The target is a PA-IL-like protein from Xenorhabdus.

Target sequence: MYDWSGTVPGKLAQGQPTGIVLQKGDVISIIATGWVKFVNDNRPNPWSAPQGVPPNPPSGGLVAKIGDKTYEIGNGVLHKTVPTDGELTLLFLDSNYKDNSGDFYVNVKIESRYSPLQEIK

Starting nanobody, numbered sequentially rather than by an antibody scheme: EVQLQASGGGLVQAGGSLRLSCAASGSIIRIIIMAWYRQSPGKERELVAKSIGGYTYYADSVKGRFTISNDAAKNTVDLQMNSLKPEDTAVYYCNAFVLVPDGDFTEVDDVWGQGTQVTVSS

In silico complex, binder last:
């Protein structure tokens, strides 16, 4: 069971809010699929996967905003410790969103919540 | 902290060329998206060129005249501007997204250079 499942449209410059509020020390997993078109011209195959745009290493792709910070996600992260507080927003990373289309399909799982009592024994 | 410093602006006659350069400083893993914007007085900032992965994008008004490139050895993002027109007169801003480590995650910083004035006289 995922805590959030939804689409992340490539055209949304502000990103897709999830409604999940994270604290530093929470542990999350995210998995993503889908395709975003990031240029508006006649060149073939102007699509990005969540991992990003080739060549290797890939550029762009799926990122997470948490508070004021932005983090690489790509095809996904598993059991990663959240480094800062804030609401989780998911975003296709680009410098200009005017002509973007397509969507990523993303699932988020909160594996555990930070607790000071568990840290301080 | 990552900083970008733009240079190469100035005054040029129509038909001339300029090369803008934007140098990244600070500890970064790599630059992943690069862009140049321009802004004329009273107008909104507009995208001129961007580079993401192996793709480059140009505004219609500059296609065939401007070329974005990077020099990984120098950590610079360059804009070669040829066949300049008076309507290219603007303040030009470089922008980059850069990767920096932050615990279990890699942080993406959105960094802007200060503007550099380009003036094209007839």
């Amino acid at each position: 069971m995922y805590d959030w499942s939804g689409t992340v449209p490539g055209k949304l410059a502000q990103g897709q809010p999830t409604g999940i509020v994270l604290q530093k020390g929470d542990v999350i997993s995210i998995i993503a699929t889908g395709w975003v078109k990031f240029v508006n011209d006649n060149r073939p195959n102007p699509w990005s996967a969540p991992q990003g745009v080739p060549p290797n290493p890939p550029s762009g792709g799926l990122v997470a905003k948490i508070g004021d910070k932005t983090y690489e996600i790509g095809n996904g992260v598993l059991h990663k410790t959240v480094p800062t507080d804030g609401e989780l927003t998911l975003l296709f990373l680009d410098s200009n969103y005017k002509d973007n289309s397509g969507d990523f399909y993303v699932n988020v799982k909160i594996e555990s919540r930070y607790s000071p009592l568990q840290e301080i024994k | 902290e990552v900083q970008l410093q733009a240079s190469g602006g100035g005054l040029v006659q129509a038909g001339g060329s300029l090369r803008l350069s934007c140098a990244a400083s600070g500890s970064i893993i790599r630059i992943i998206i690069m862009a140049w914007y321009r802004q004329s007085p009273g107008k909104e900032r507009e995208l001129v060129a961007k580079s993401i992965g192996g793709y480059t994008y140009y505004a219609d008004s500059v296609k065939g005249r401007f070329t974005i490139s990077n020099d990984a050895a120098k950590n610079t993002v360059d804009l070669q501007m040829n066949s300049l027109k008076p309507e290219d007169t603007a303040v030009y801003y470089c922008n980059a997204f850069v990767l920096v480590p932050d615990g279990d995650f890699t942080e993406v910083d959105d960094v802007w250079g200060q503007g550099t004035q380009v003036t094209v006289s007839s």

All structures and binding effects described here are computed predictions, not measurements.

The first variant carries N95W at the base of the binder's CDR3, where the asparagine only grazes target S95. The replacement is predicted to reduce affinity. Tryptophan rests against target S95, but binder R30, I32 and I33 each lose a contact, suggesting that the bulky ring disturbs the seating of CDR1. The starting design remains the baseline.

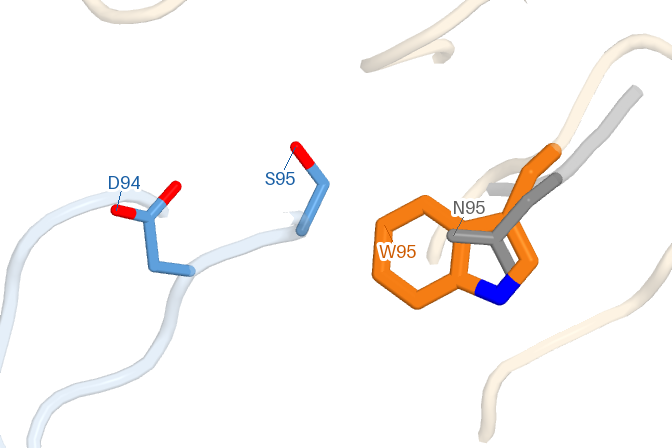
N95W near target D94 and S95, with the old side chain in gray, the new one in orange and target residues in blue. Throughout, dashed lines are the polar contacts of just the one model drawn; the text follows the consensus of the predictions, so the two can differ.

I33V shortens a CDR1 side chain that lies against target G60, L93 and D94. This variant is predicted to engage the target less tightly than the baseline does. Valine keeps only a faint contact with G60, so isoleucine's extra carbon appears necessary to reach L93 and D94.

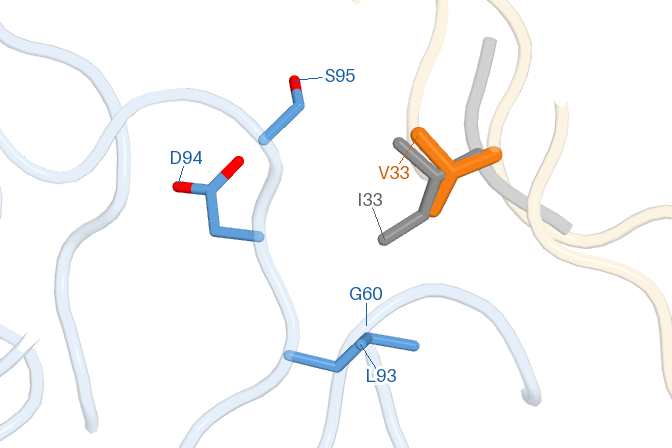
I33V with target G60, L93, D94 and S95.

F105R replaces a CDR3 ring nestled among target I28, Y71, V77, K80, T81 and P83. The binding prediction is a large loss. Arginine retains only Y71 and P83, and the contacts of CDR1 and CDR2 shift as well. A flexible, charged side chain is probably a poor substitute for a flat ring in this largely hydrophobic pocket.

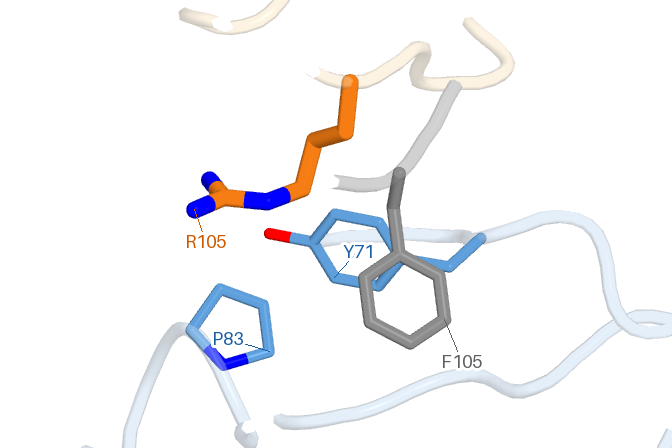
F105R with target Y71 and P83, the old binder superimposed on the new pose.

R30M and F97T are tested together. In CDR1, R30 contacts target P57 and hydrogen-bonds to the P58 backbone, while in CDR3, F97 covers target L93, D94 and S95. Binding drops sharply, per the model. Methionine merely brushes target P55 and N56, and threonine makes no stable contact. Losing either the hydrogen bond or the aromatic surface could be costly, and their effects cannot be separated.

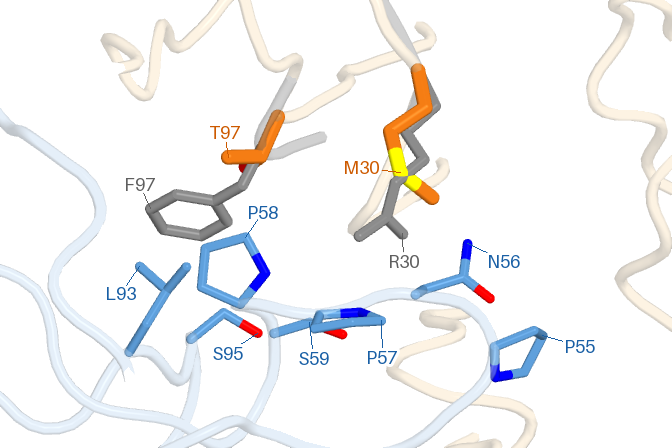
R30M and F97T with the target's P55 to S59 loop, L93 and S95.

The next replacement is V108K in CDR3. Valine pairs its backbone with that of target T70 and sits against T70, E72 and L93. The predicted outcome is a steep decline. Lysine preserves the backbone bond but loses the E72 contact, forming no salt bridge in its place. The site likely prefers a compact, β-branched residue suited to strand pairing.

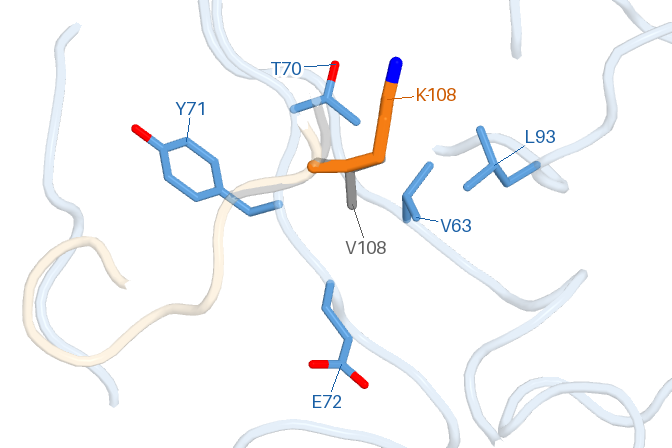
V108K with target T70, Y71, E72 and L93.

I52L changes the branching of a CDR2 residue that touches target F38, V53 and S59. Its computed effect on binding, relative to the baseline, is roughly neutral. Leucine keeps F38 and trades the other contacts for target D94, so this position seems to accept either hydrophobic shape. The replacement is not carried forward.

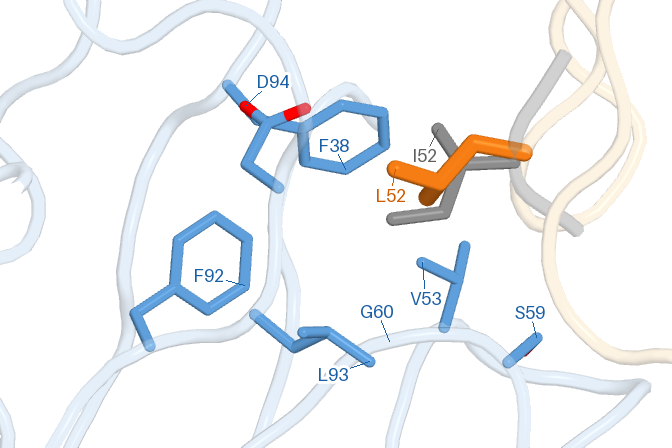
I52L with target F38, V53, S59 and D94.

I32K alters a CDR1 residue that leans on target S59 and hydrogen-bonds to it through its own backbone. The replacement is predicted to enhance affinity. Lysine forms a salt bridge with target E72, donates a hydrogen bond to the G60 backbone and lies along L93. Its length and terminal charge plausibly let it reach polar partners unavailable to isoleucine. This variant becomes the baseline.

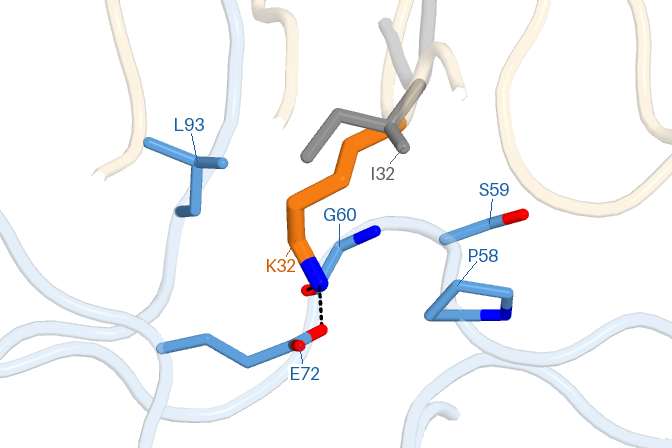
I32K with target S59, G60, E72 and L93.

K32V is combined with D104G. The lysine engages target G60, E72 and L93, and the CDR3 aspartate contacts target K80 and hydrogen-bonds to T81. The modelled variant binds much less tightly than the baseline. Valine touches target N56 and makes a backbone bond to S59 but has none of lysine's interactions, while glycine offers only a backbone bond to K80. The missing salt bridge is a plausible cause, although this pairing does not isolate it.

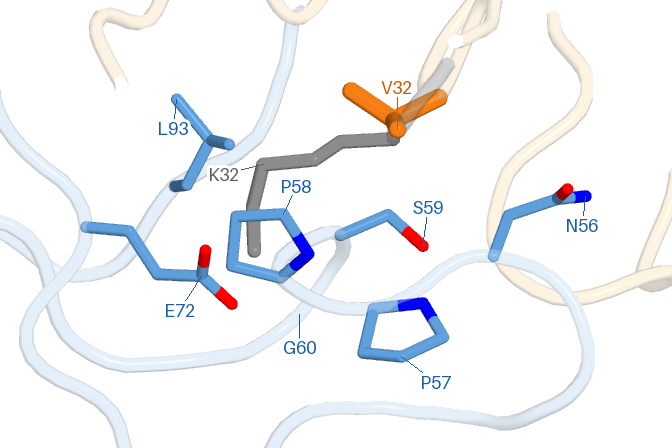
K32V with target N56, S59, G60, E72 and L93.

K32R substitutes another basic side chain for the lysine that links target G60 and E72. The prediction for binding is a loss. Arginine keeps the E72 salt bridge and lies against target P58, S59 and L93, but lacks the hydrogen bond to G60. Charge alone is apparently insufficient, and lysine's smaller tip may fit the available partners better.

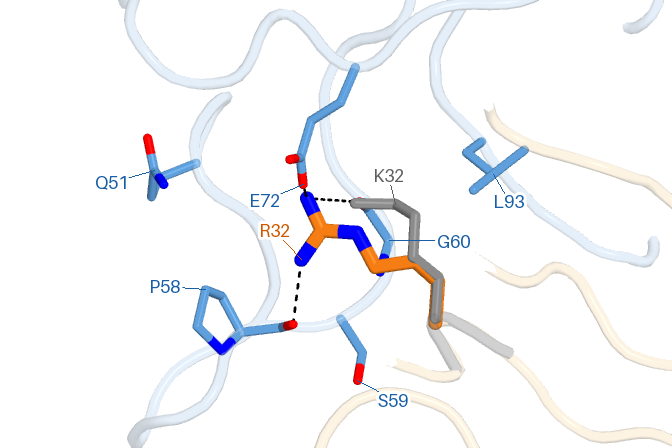
K32R with target P58, S59, G60, E72 and L93.

I33D puts an acid in place of the CDR1 isoleucine resting on target L93 and D94. Modelled binding drops. Aspartate hydrogen-bonds to target S59 and leaves both former partners. As with valine, the lost packing probably matters, and a negative charge near D94 may add to the penalty.

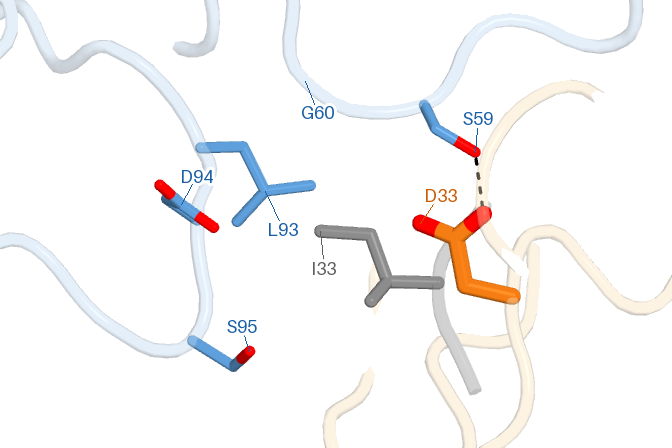
I33D with target S59, L93 and D94.

G103E and D104G change adjacent CDR3 positions. G103 has no persistent target contact, whereas D104 touches target K80 and hydrogen-bonds to T81. The predicted outcome is an improvement. The contacts do not explain it: glutamate finds no steady partner, glycine makes only a backbone bond to K80, and binder D102 loses its hydrogen bond to target Y71. Moving the glycine may ease the loop's conformation. Both replacements enter the baseline, and their success together points to K32V as the likelier liability in the earlier pairing with D104G.

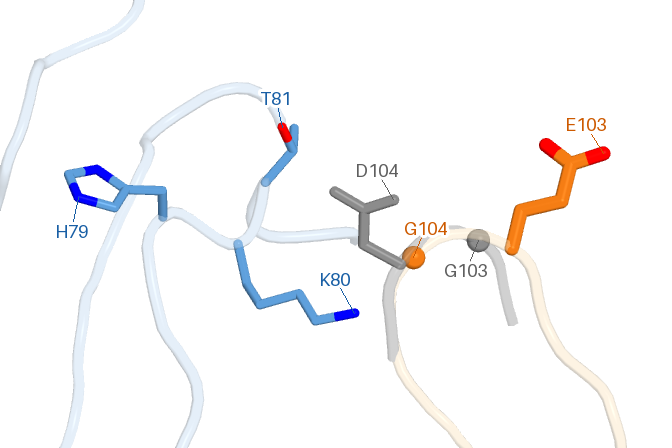
G103E and D104G with target H79, K80 and T81.

F97L and F105N replace two CDR3 rings. In this baseline F97 touches target L93, and F105 fills the pocket of target I28, Y71, I73, V77, K80, T81 and P83. The computed effect is a large reduction in binding. Leucine maintains the L93 contact, but asparagine reaches only Y71. Together with the F105R result, this suggests that vacating the pocket is the main cost, though F97L may contribute.

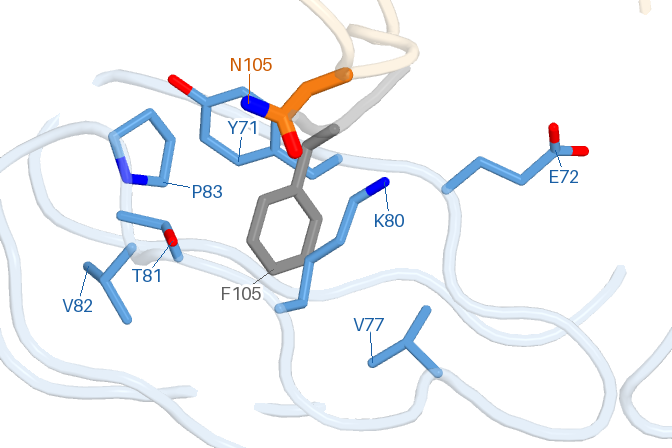
F105N with target Y71, V77, K80, T81 and P83.

Y55M is paired with L99Y. In CDR2, Y55 lies against target F38, P46 and V53 and hydrogen-bonds to the backbone of P44 and N45. In CDR3, L99 touches target P58 and E72. The pair is predicted to reduce affinity strongly. Methionine contacts F38 and R43 without the hydrogen bonds, and the new tyrosine keeps only E72. Binder R30 and K32 also lose hydrogen bonds, so the damage may be spread across the interface, and neither replacement can be singled out.

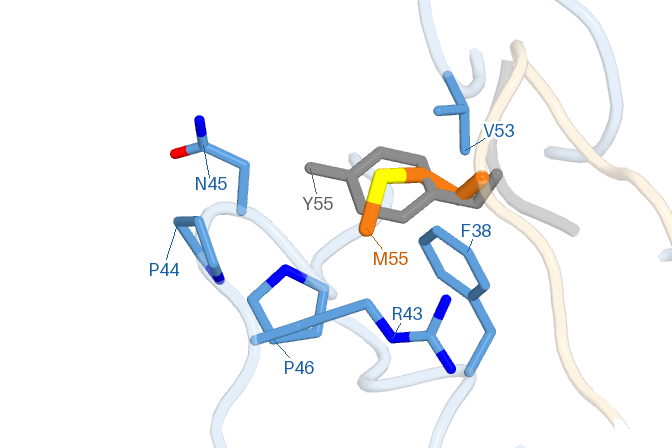
Y55M with target F38, R43, P44, N45, P46 and V53.

I33R and L99W enlarge the binder residues that contact target L93 and D94, and target P58 and E72, respectively. The variant is expected to engage the target less tightly than the baseline does. Arginine hydrogen-bonds to target S95 but gives up isoleucine's packing. Tryptophan hydrogen-bonds to E72 and reaches L93, while it and binder R30 and K32 all lose contacts with P58. The result is consistent with the other replacements at position 33, but crowding by tryptophan could also account for it.

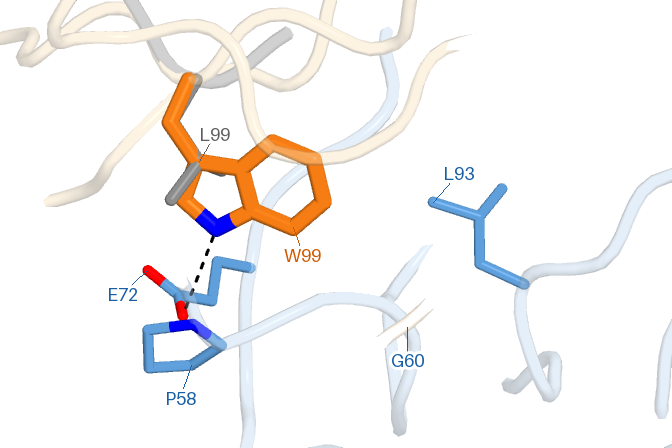
L99W with target P58, G60, E72 and L93.

I31R changes a CDR1 residue with no lasting target contact. The binding prediction is a loss. Arginine only skims target P57, while its neighbour, binder R30, loses its hydrogen bond to the P57 backbone and its contact with P58. The effect may be indirect, with isoleucine helping to hold the loop in shape.

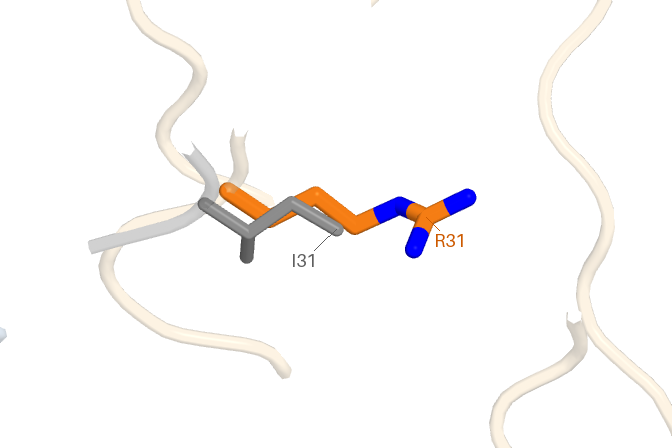
I31R, with no target residue close enough to be drawn.

K32L removes the amine that, in this baseline, bonds to the backbone of target P58 and G60 and pairs with E72. Binding drops, per the model. Leucine retains the L93 contact and the backbone bond to target S59, but none of the amine's interactions. With isoleucine and arginine also falling short, position 32 appears to benefit from making the salt bridge and the G60 hydrogen bond together.

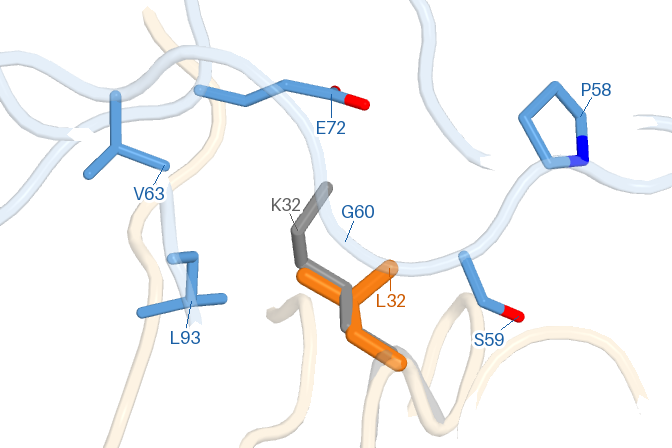
K32L with target P58, S59, G60, E72 and L93.

K50Y replaces a CDR2 lysine that forms a salt bridge with target D94 and a hydrogen bond with N96. The predicted outcome is an improvement. Tyrosine hydrogen-bonds to D94 and lays its ring along target D94, S95 and N96. Broader packing with a polar link preserved probably outweighs the lost salt bridge, and this variant becomes the baseline.

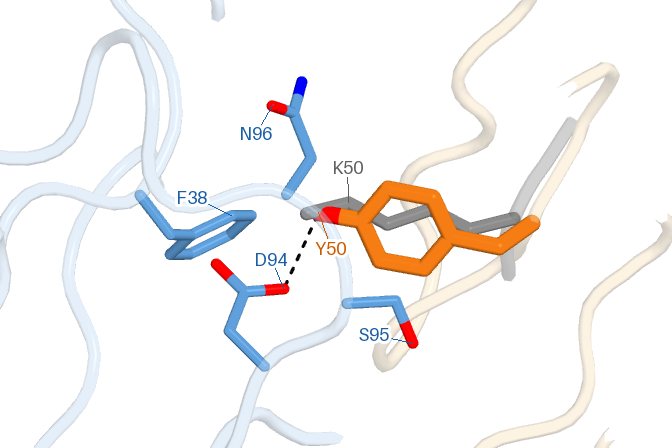
K50Y with target F38, D94, S95 and N96.

The best design overall carries I32K, K50Y, G103E and D104G. It is predicted to bind far better than the starting nanobody, with a confidently modelled interface.

Final sequence: EVQLQASGGGLVQAGGSLRLSCAASGSIIRIKIMAWYRQSPGKERELVAYSIGGYTYYADSVKGRFTISNDAAKNTVDLQMNSLKPEDTAVYYCNAFVLVPDEGFTEVDDVWGQGTQVTVSS

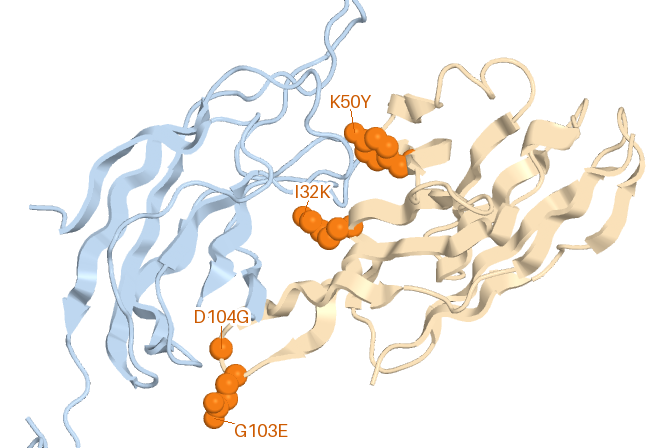
The final complex, with the target in pale blue, the binder in pale orange and side chains that differ from the start as orange spheres.

Against this target, the predictions favor a CDR3 that runs alongside the target's K69 to E72 strand and anchors a ring in the adjoining pocket. Binder T106 and V108 pair their backbones with target E72 and T70, and E107 forms a salt bridge with target K69. The largest predicted losses from single replacements arise in this segment, supporting phenylalanine at binder position 105, among target I28, Y71, I73, V77 and P83, and a compact hydrophobic residue at 108. The nearby turn fares better with glutamate at 103 and glycine at 104, a benefit seen only for the pair.

Around the target's L93 to N96 loop, the predictions favor close packing with well-placed polar tips. Binder position 32 does best with lysine, reaching target E72 and the G60 backbone, position 33 with isoleucine against target L93 and D94, and position 50 with tyrosine bonded to D94. Position 52 accepts isoleucine or leucine against target F38. Binder R30, Y55, F97 and L99 also contribute contacts and seem worth retaining, although each was changed only alongside another residue.

The predictions disfavor charged or small polar side chains at binder position 105, lysine at 108, shorter or charged residues at 33, arginine or aliphatic residues at 32, tryptophan at 95 and arginine at 31. A new hydrogen bond does not reliably compensate for lost packing, and even residues that scarcely touch the target can change the predicted binding.